Side-chain edits to a minibinder against a Shouchella OB-fold protein

The target was a ChsH2 C-terminal OB-fold domain-containing protein from Shouchella, possibly a single domain of it. Its site was a face of β-strands bordered by loops and a short helix, and the binder was a 74-residue minibinder. All structures were predicted, and every statement about binding rests on assessing those models, not on measurement.

Target sequence: MNMPASRCPDCGRLFHSGKSYCPDCDRDTLDSIDLNGKGNVYSYTEIYAAPKRFAQQAPYLIVLVEMEHGLRVTGRMLNGPVQIGDRVELHKVENHCYYFAAL

Starting binder: GPPADEEIKPTVKTDDPYHKREIAREFAEGILRVFYGEPLEPELVEIERGNIFIFRVRFRGKWIVVKITIEILN

In silico complex, binder last:
């Protein structure tokens, strides 16, 4: 899927969706845009022993993705395994969490 | 509680101290989104041995601590 995002009309800086102002320009209105949801795994970690509240969903594979448009987004992989450099695409956003799948 | 009793060790291809700090912040933010469902903004409060980053954030009357250890991919 495309990634919903915000862009400052003055400086062009990109932000995650839901950001309401640009701190560099003191703008309080940002443009809503959709960006390419594809990127590469920049870094990852795997969490096997989650706190007991979250143990039912372990293991968690957390990725930092460098999106093709330059934003870096941290999310969760829907399936693994993963290596640095792997191609991934945004699959869904739920409860402020980005979910990626391998291409 | 938070994943404080779990080792979070992202692997990166850089040894620049500033770059490690930013990656650690991005993982701390991401971990908080995964476990608390909120776009929290954690504060870096300690760096140990140049690669262990300790963050904290206030959430619903409690302090949450997230420890991120950055490891360099050889």
């Amino acid at each position: 899927m495309n990634m919903p995002a915000s862009r400052c009309p003055d400086c062009g800086r990109l932000f995650h969706s839901g950001k309401s102002y640009c701190p560099d320009c003191d703008r309080d209105t940002l443009d809503s845009i959709d960006l390419n949801g594809k990127g590469n795994v920049y870094s990852y970690t795997e969490i096997y022993a989650a706190p007991k509240r979250f143990a039912q969903q372990a293991p968690y594979l957390i990725v930092l993705v460098e999106m093709e448009h330059g934003l870096r987004v941290t999310g969760r992989m829907l399936n693994g395994p993963v290596q640095i450099g792997d191609r991934v695409e945004l699959h869904k956003v739920e409860n402020h969490c980005y979910y990626f799948a391998a291409l | 509680g938070p994943p404080a009793d779990e080792e979070i060790k992202p692997t990166v291809k850089t040894d620049d101290p500033y770059h490690k700090r930013e990656i650690a912040r991005e993982f701390a933010e991401g971990i908080l989104r995964v476990f608390y469902g909120e776009p929290l903004e954690p504060e870096l409060v300690e760096i140990e041995r140049g690669n262990i980053f300790i963050f904290r954030v206030r959430f619903r009357g409690k302090w949450i601590v997230v420890k991120i250890t950055i490891e360099i991919l050889n």

In the starting model, the binder's first helix laid Phe27, Ile31 and Val34 against target Ile62 and nearby residues, while its early strand region ran alongside target Ser43 and Thr45. Each round edited the baseline, meaning the best design so far.

Round 1 combined Val12Lys and Phe35Tyr. Binder Val12 had grazed target Ser43, while Phe35, in the first helix, had nestled among target Ile47, Pro51, Phe54 and Tyr60. Predicted affinity after these edits was reduced. Tyr35 met target Ala50, Pro51 and Phe54 but missed Ile47 and Tyr60, Lys12 only skimmed target Tyr42, and backbone hydrogen bonds to target Ser43 and Thr45 disappeared. The added hydroxyl may have suited this nonpolar patch poorly, although the strand edit could also have been responsible.

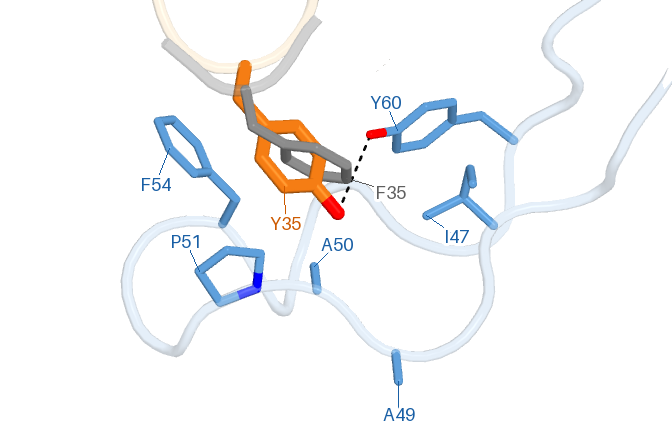
Phe35Tyr beside target Ile47, Pro51, Phe54 and Tyr60, with the old side chain gray, the new one orange and target residues blue. The close-ups each come from a single predicted structure, whose polar contacts are dashed; the text counts only contacts that most of the models share.

Round 2 made Ile54Val and Lys67Ala, in binder strands 4 and 5, where neither residue had a steady target contact. The model suggested that these edits left affinity about where it was. The smaller replacements also stayed clear of the target, which probably explained the indifference, and neither was kept.

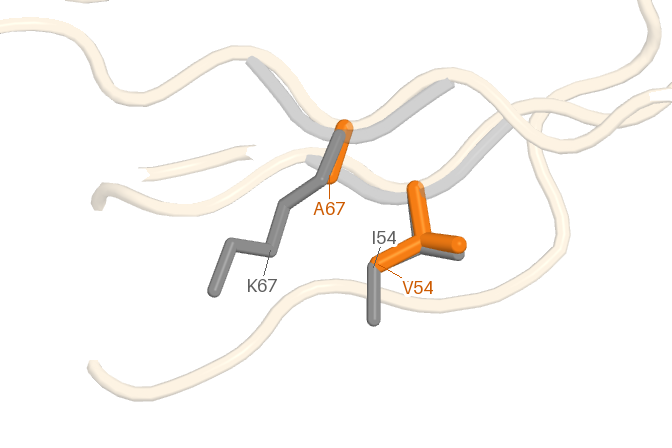
Ile54Val and Lys67Ala, with no target residue near enough to draw.

Round 3 made Pro3Ile in the binder's N-terminal loop, where the proline had brushed target Pro51. Afterwards, the binder was predicted to hold the target more tightly than the baseline did, and the edit was carried forward. Ile3 itself made no lasting contact, but binder Ile8 and Ile31 reached target Ile47, and binder Tyr36 reached target Phe54. Any benefit therefore seemed indirect, perhaps arising from a freer backbone.

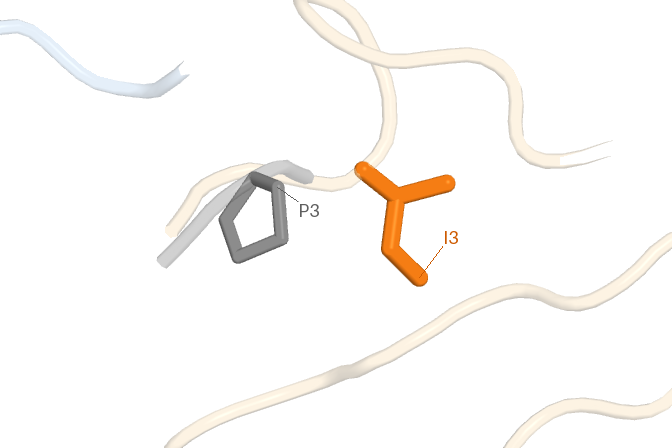
Pro3Ile with the old binder laid onto the new pose and no target residue within drawing range.

Round 4 made Glu26Ala in the first helix. The glutamate had rested against target Leu64, formed a salt bridge with target Arg72 and made a backbone hydrogen bond to target Thr74. With this edit, the binder was expected to grip about as tightly as the baseline, which stayed in place. Ala26 retained only the backbone bond, while binder Phe27 gained target Val63. The salt bridge appeared dispensable, possibly because water competes well for exposed charges.

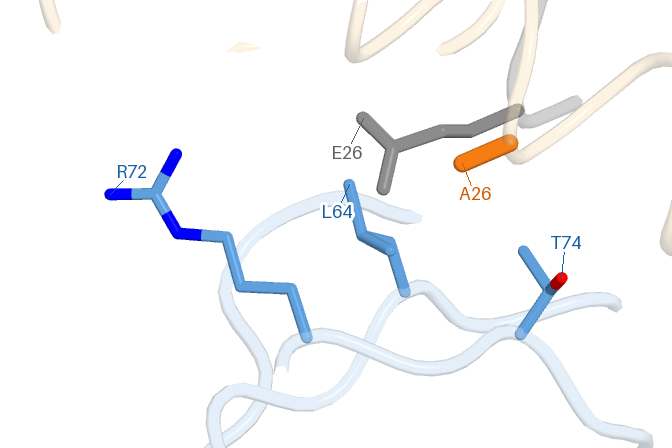
Glu26Ala with target Leu64, Arg72 and Thr74.

Round 5 paired Lys9Thr with Gly30Gln. Binder loop residue Lys9 had made a backbone hydrogen bond to target Thr45, and helical Gly30 had lain just within reach of target Thr74. Computed affinity fell. Thr9 preserved the backbone bond, and Gln30 pressed against target Ile62 and Gly75 and hydrogen-bonded to Thr74. However, binder Ile31 lost target Ile62, and the salt bridge to target Arg72 broke. Glutamine may have crowded a close approach of the helix, though neither edit was tested alone.

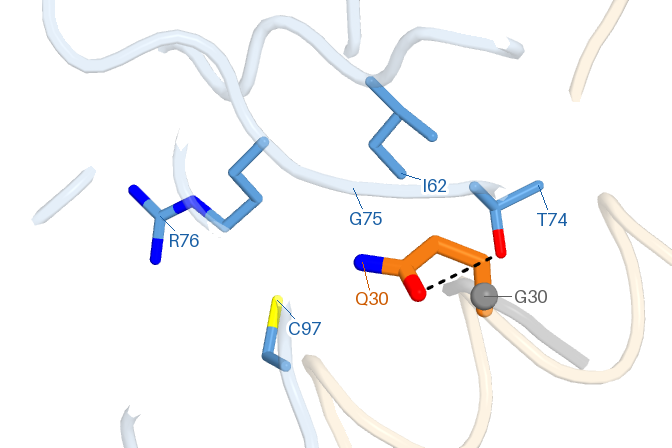
Gly30Gln with target Ile62, Thr74, Gly75 and Arg76.

Round 6 introduced Asp5Lys and Val12Gln. Binder Asp5, in a loop, had no stable contact, and Val12 had only a marginal one with target Ser43. The model put affinity lower than before. Neither replacement engaged the target steadily. The backbone bond to target Thr45 moved from binder Lys9 to Glu7, and binder Ile8 and Pro10 lost their packing. Removing a strand-favoring valine may have unsettled this segment, but the charge reversal could have contributed.

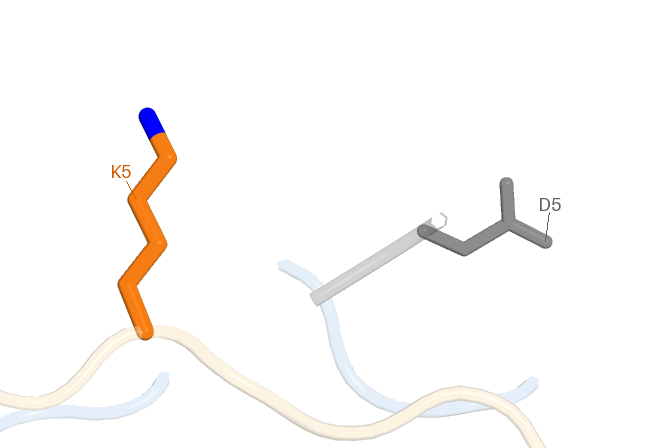
Asp5Lys with the old binder superposed on the new pose and no target residue close enough to show.

Round 7 combined Glu26Gln and Pro39Val. Binder Glu26 still touched target Leu64, Arg72 and Thr74, while Pro39, in the loop after the helix, leaned on target His96. The modelled hold was tighter than the baseline's, and both edits were adopted. Gln26 traded the salt bridge for a hydrogen bond to the backbone of target Arg72, and Val39 reached target His16 and Gly18 as well as His96. Either the amide donor or the broader loop contact could have helped.

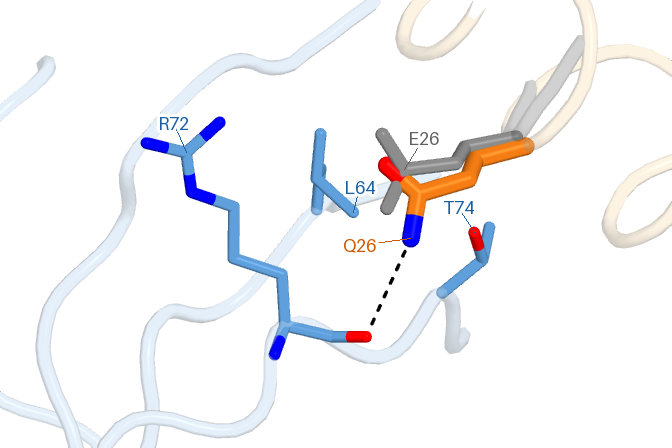
Glu26Gln with target Leu64, Arg72 and Thr74.

Round 8 made Lys9Thr and Phe35Leu. Binder Lys9 had bonded through its backbone to target Thr45, and Phe35 had spanned target Ile47, Ala50, Pro51, Phe54 and Tyr60. The resulting binder was expected to grip more loosely than the baseline. Thr9 again kept the backbone bond, but Leu35 reached only Tyr60. Leucine, although hydrophobic, was probably too small to replace the ring. A cost from Lys9Thr could not be excluded.

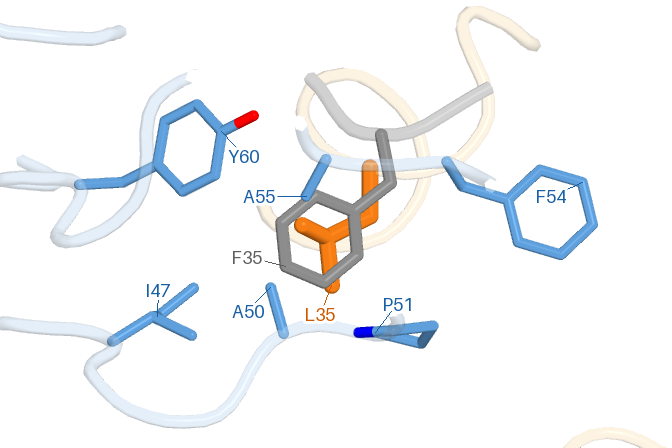
Phe35Leu with target Ile47, Ala50, Pro51, Phe54 and Tyr60.

Round 9 made Tyr36Asn and Leu73Ile. Binder Tyr36, in the first helix, had lain against target Phe54, and Leu73, near the C-terminus, had glanced off target Ile84. Predicted affinity declined. Ile73 made fuller contact with Ile84, but Asn36 left Phe54 and scarcely reached target Arg53. Loss of aromatic packing was the likelier cause.

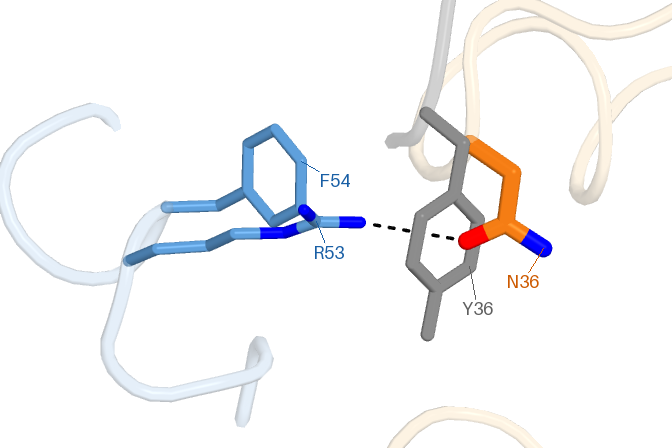
Tyr36Asn with target Arg53 and Phe54.

Round 10 made Asp5Phe, at a binder loop position without steady contact. The model indicated essentially unchanged affinity, and the edit was not retained. Phe5 settled on target Pro51, but binder Phe35 lost that same residue, and binder Ile31 and Val34 lost target Ile62 and Tyr60, respectively. The new contact seemed to be offset by the lost ones.

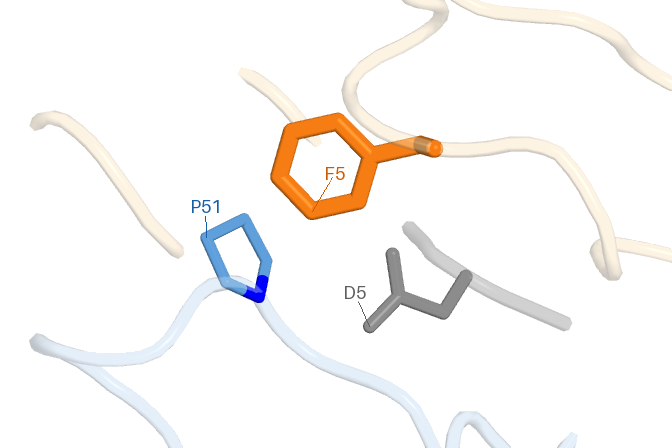
Asp5Phe and target Pro51, with the old binder laid onto the new pose.

Round 11 reversed the charges at loop and helix positions with Asp15Lys and Arg21Glu. Neither original residue had engaged the target consistently. The binder was then predicted to hold on far more tightly than the baseline, and both edits were kept. Lys15 lay against target Ile84, which binder Lys13 released, while Glu21 stayed out of contact. Binder Glu6 formed a salt bridge with target Arg53, Ile8 reached target Pro51, and Pro10 reached target Ile47. Binder Lys9 and Thr11 gave up their backbone bonds to target Thr45 and Ser43. The strand region had apparently slid into a better fit, though the contacts did not reveal which edit drove this.

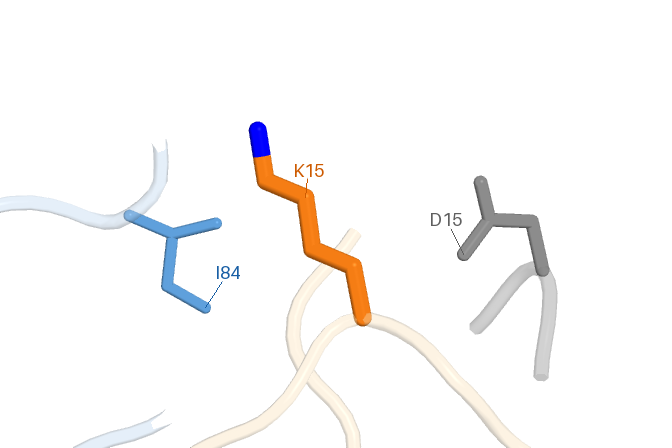
Asp15Lys and target Ile84, with the old binder superposed on the new pose.

Round 12 paired Ile23Phe with Glu41Ser. Helical binder Ile23 had touched target Leu64, while loop residue Glu41 had formed a salt bridge with target Lys19 and had hydrogen-bonded to and rested on target Tyr21. The expected grip was looser than the baseline's. Phe23 added target Tyr42, but Ser41 held nothing steadily, and binder Val39 lost target His16. Short, uncharged serine probably released this edge of the interface, although the bulkier Phe23 may have shared the blame.

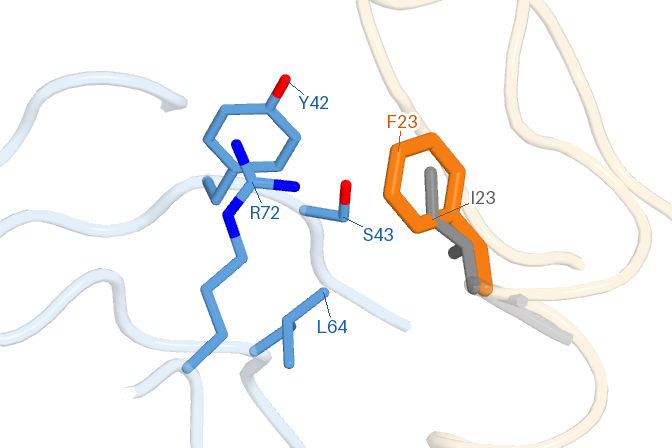
Ile23Phe with target Tyr42, Ser43, Leu64 and Arg72.

Round 13 made Val39Pro, restoring the starting residue where valine had contacted target His16, Gly18 and His96. Computed affinity dropped. Pro39 touched only His96, binder Glu41 lost its bonds to target Lys19 and Tyr21, and binder Arg33 lost its hydrogen bond to target Thr74. This isolated a benefit of valine over proline, whose rigid ring probably kept the loop from settling.

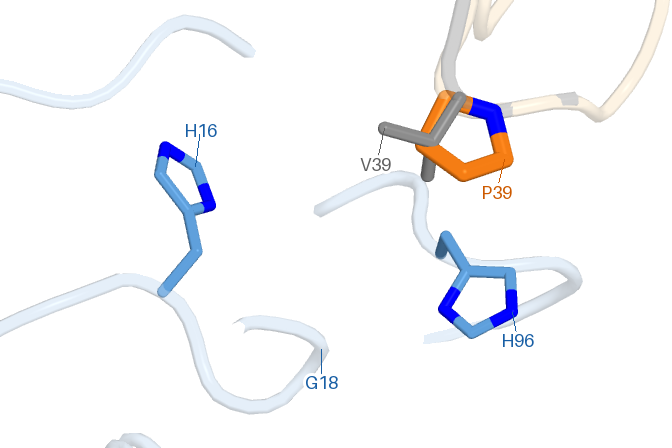
Val39Pro with target His16, Gly18 and His96.

Round 14 made Phe35Pro and Gly37Asn. Binder Phe35 had filled the patch between target Ile47 and Tyr60, and loop residue Gly37 had skirted target Asn95 and His96. The model suggested weaker binding than before. Asn37 hydrogen-bonded to Asn95, but Pro35 hardly reached target Phe54, and binder Val34 lost target Ile62. Proline likely both vacated the patch and distorted the helix.

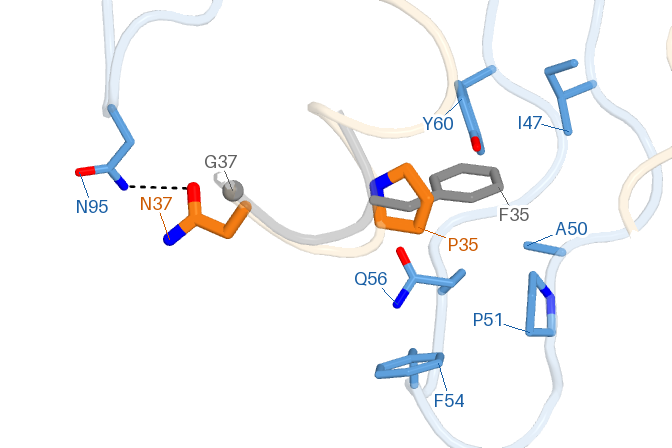
Phe35Pro and Gly37Asn with target Ile47, Pro51, Phe54, Tyr60 and Asn95.

Round 15 made Val39Thr at the binder residue facing target His16, Gly18 and His96. The predicted hold was about as tight as the baseline's, so valine stayed. Thr39 lost His96 but kept His16 and hydrogen-bonded to the Gly18 backbone, while binder Arg33 gained a hydrogen bond to His16. Together with the proline result, this suggested that a small β-branched side chain suited the position, whether polar or not.

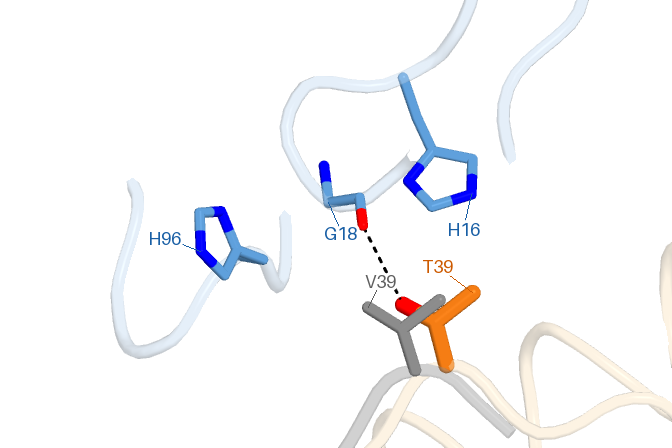
Val39Thr with target His16, Gly18 and His96.

Round 16 made Phe35Arg and Tyr36Leu. Binder Phe35 had covered its nonpolar patch, and Tyr36 had lain against target Arg53 and Phe54. With these edits, the binder was expected to grip more loosely than the baseline. Neither new residue kept a steady contact, binder Glu6 lost its salt bridge to target Arg53, and binder Ile8 left target Ile47 and Pro51. A positive charge probably fitted poorly on a nonpolar surface near Arg53, and leucine lacked tyrosine's reach, but their costs were not separated.

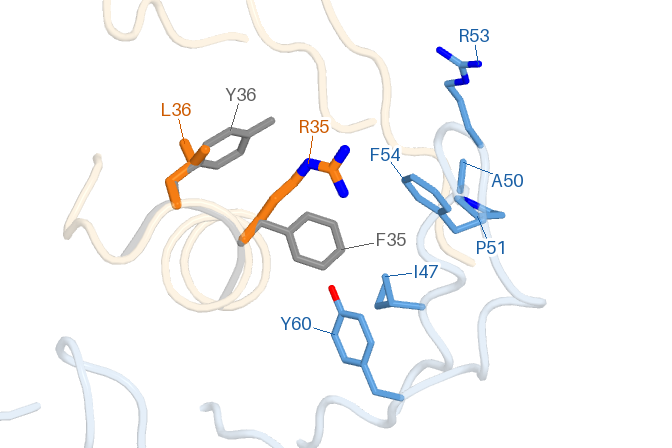
Phe35Arg and Tyr36Leu with target Ile47, Pro51, Arg53, Phe54 and Tyr60.

The best design overall came from round 11 and carried Pro3Ile, Asp15Lys, Arg21Glu, Glu26Gln and Pro39Val. Its interface was modelled with confidence, and its predicted binding was far better than that of the starting design.

Final binder: GPIADEEIKPTVKTKDPYHKEEIARQFAEGILRVFYGEVLEPELVEIERGNIFIFRVRFRGKWIVVKITIEILN

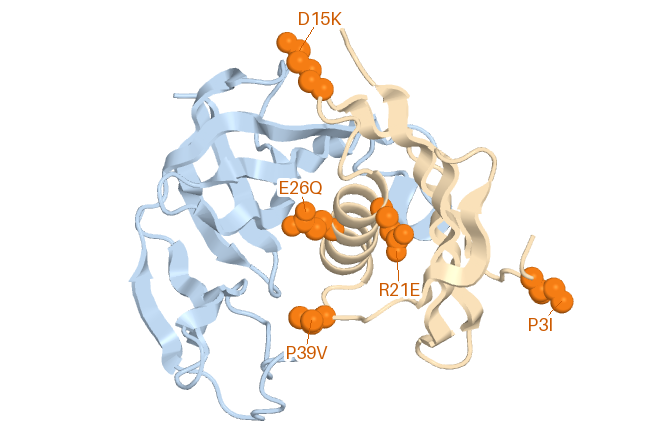
The whole final complex, with the target pale blue, the binder pale orange and side chains that differ from the start as orange spheres.

For this target, the predictions favored a hydrophobic helix face, with binder Ile23, Phe27, Ile31 and Val34 covering the strands around target Ile62 and Leu64, although these residues were largely untested. They favored aromatic Phe35 and Tyr36 against the region of target Phe54, valine or threonine at binder position 39, and Glu41 beside target Lys19 and Tyr21. Binder position 26 needed no charge. Ile3, and Lys15 together with Glu21, were favored seemingly for how they let the early strands settle along the target.

The predictions disfavored proline at binder position 39. They also disfavored every design that replaced binder Val12, Phe35 or Tyr36, enlarged Gly30 or shortened Glu41, although each of those edits came with a partner. A new contact brought no predicted gain when established packing was lost alongside it.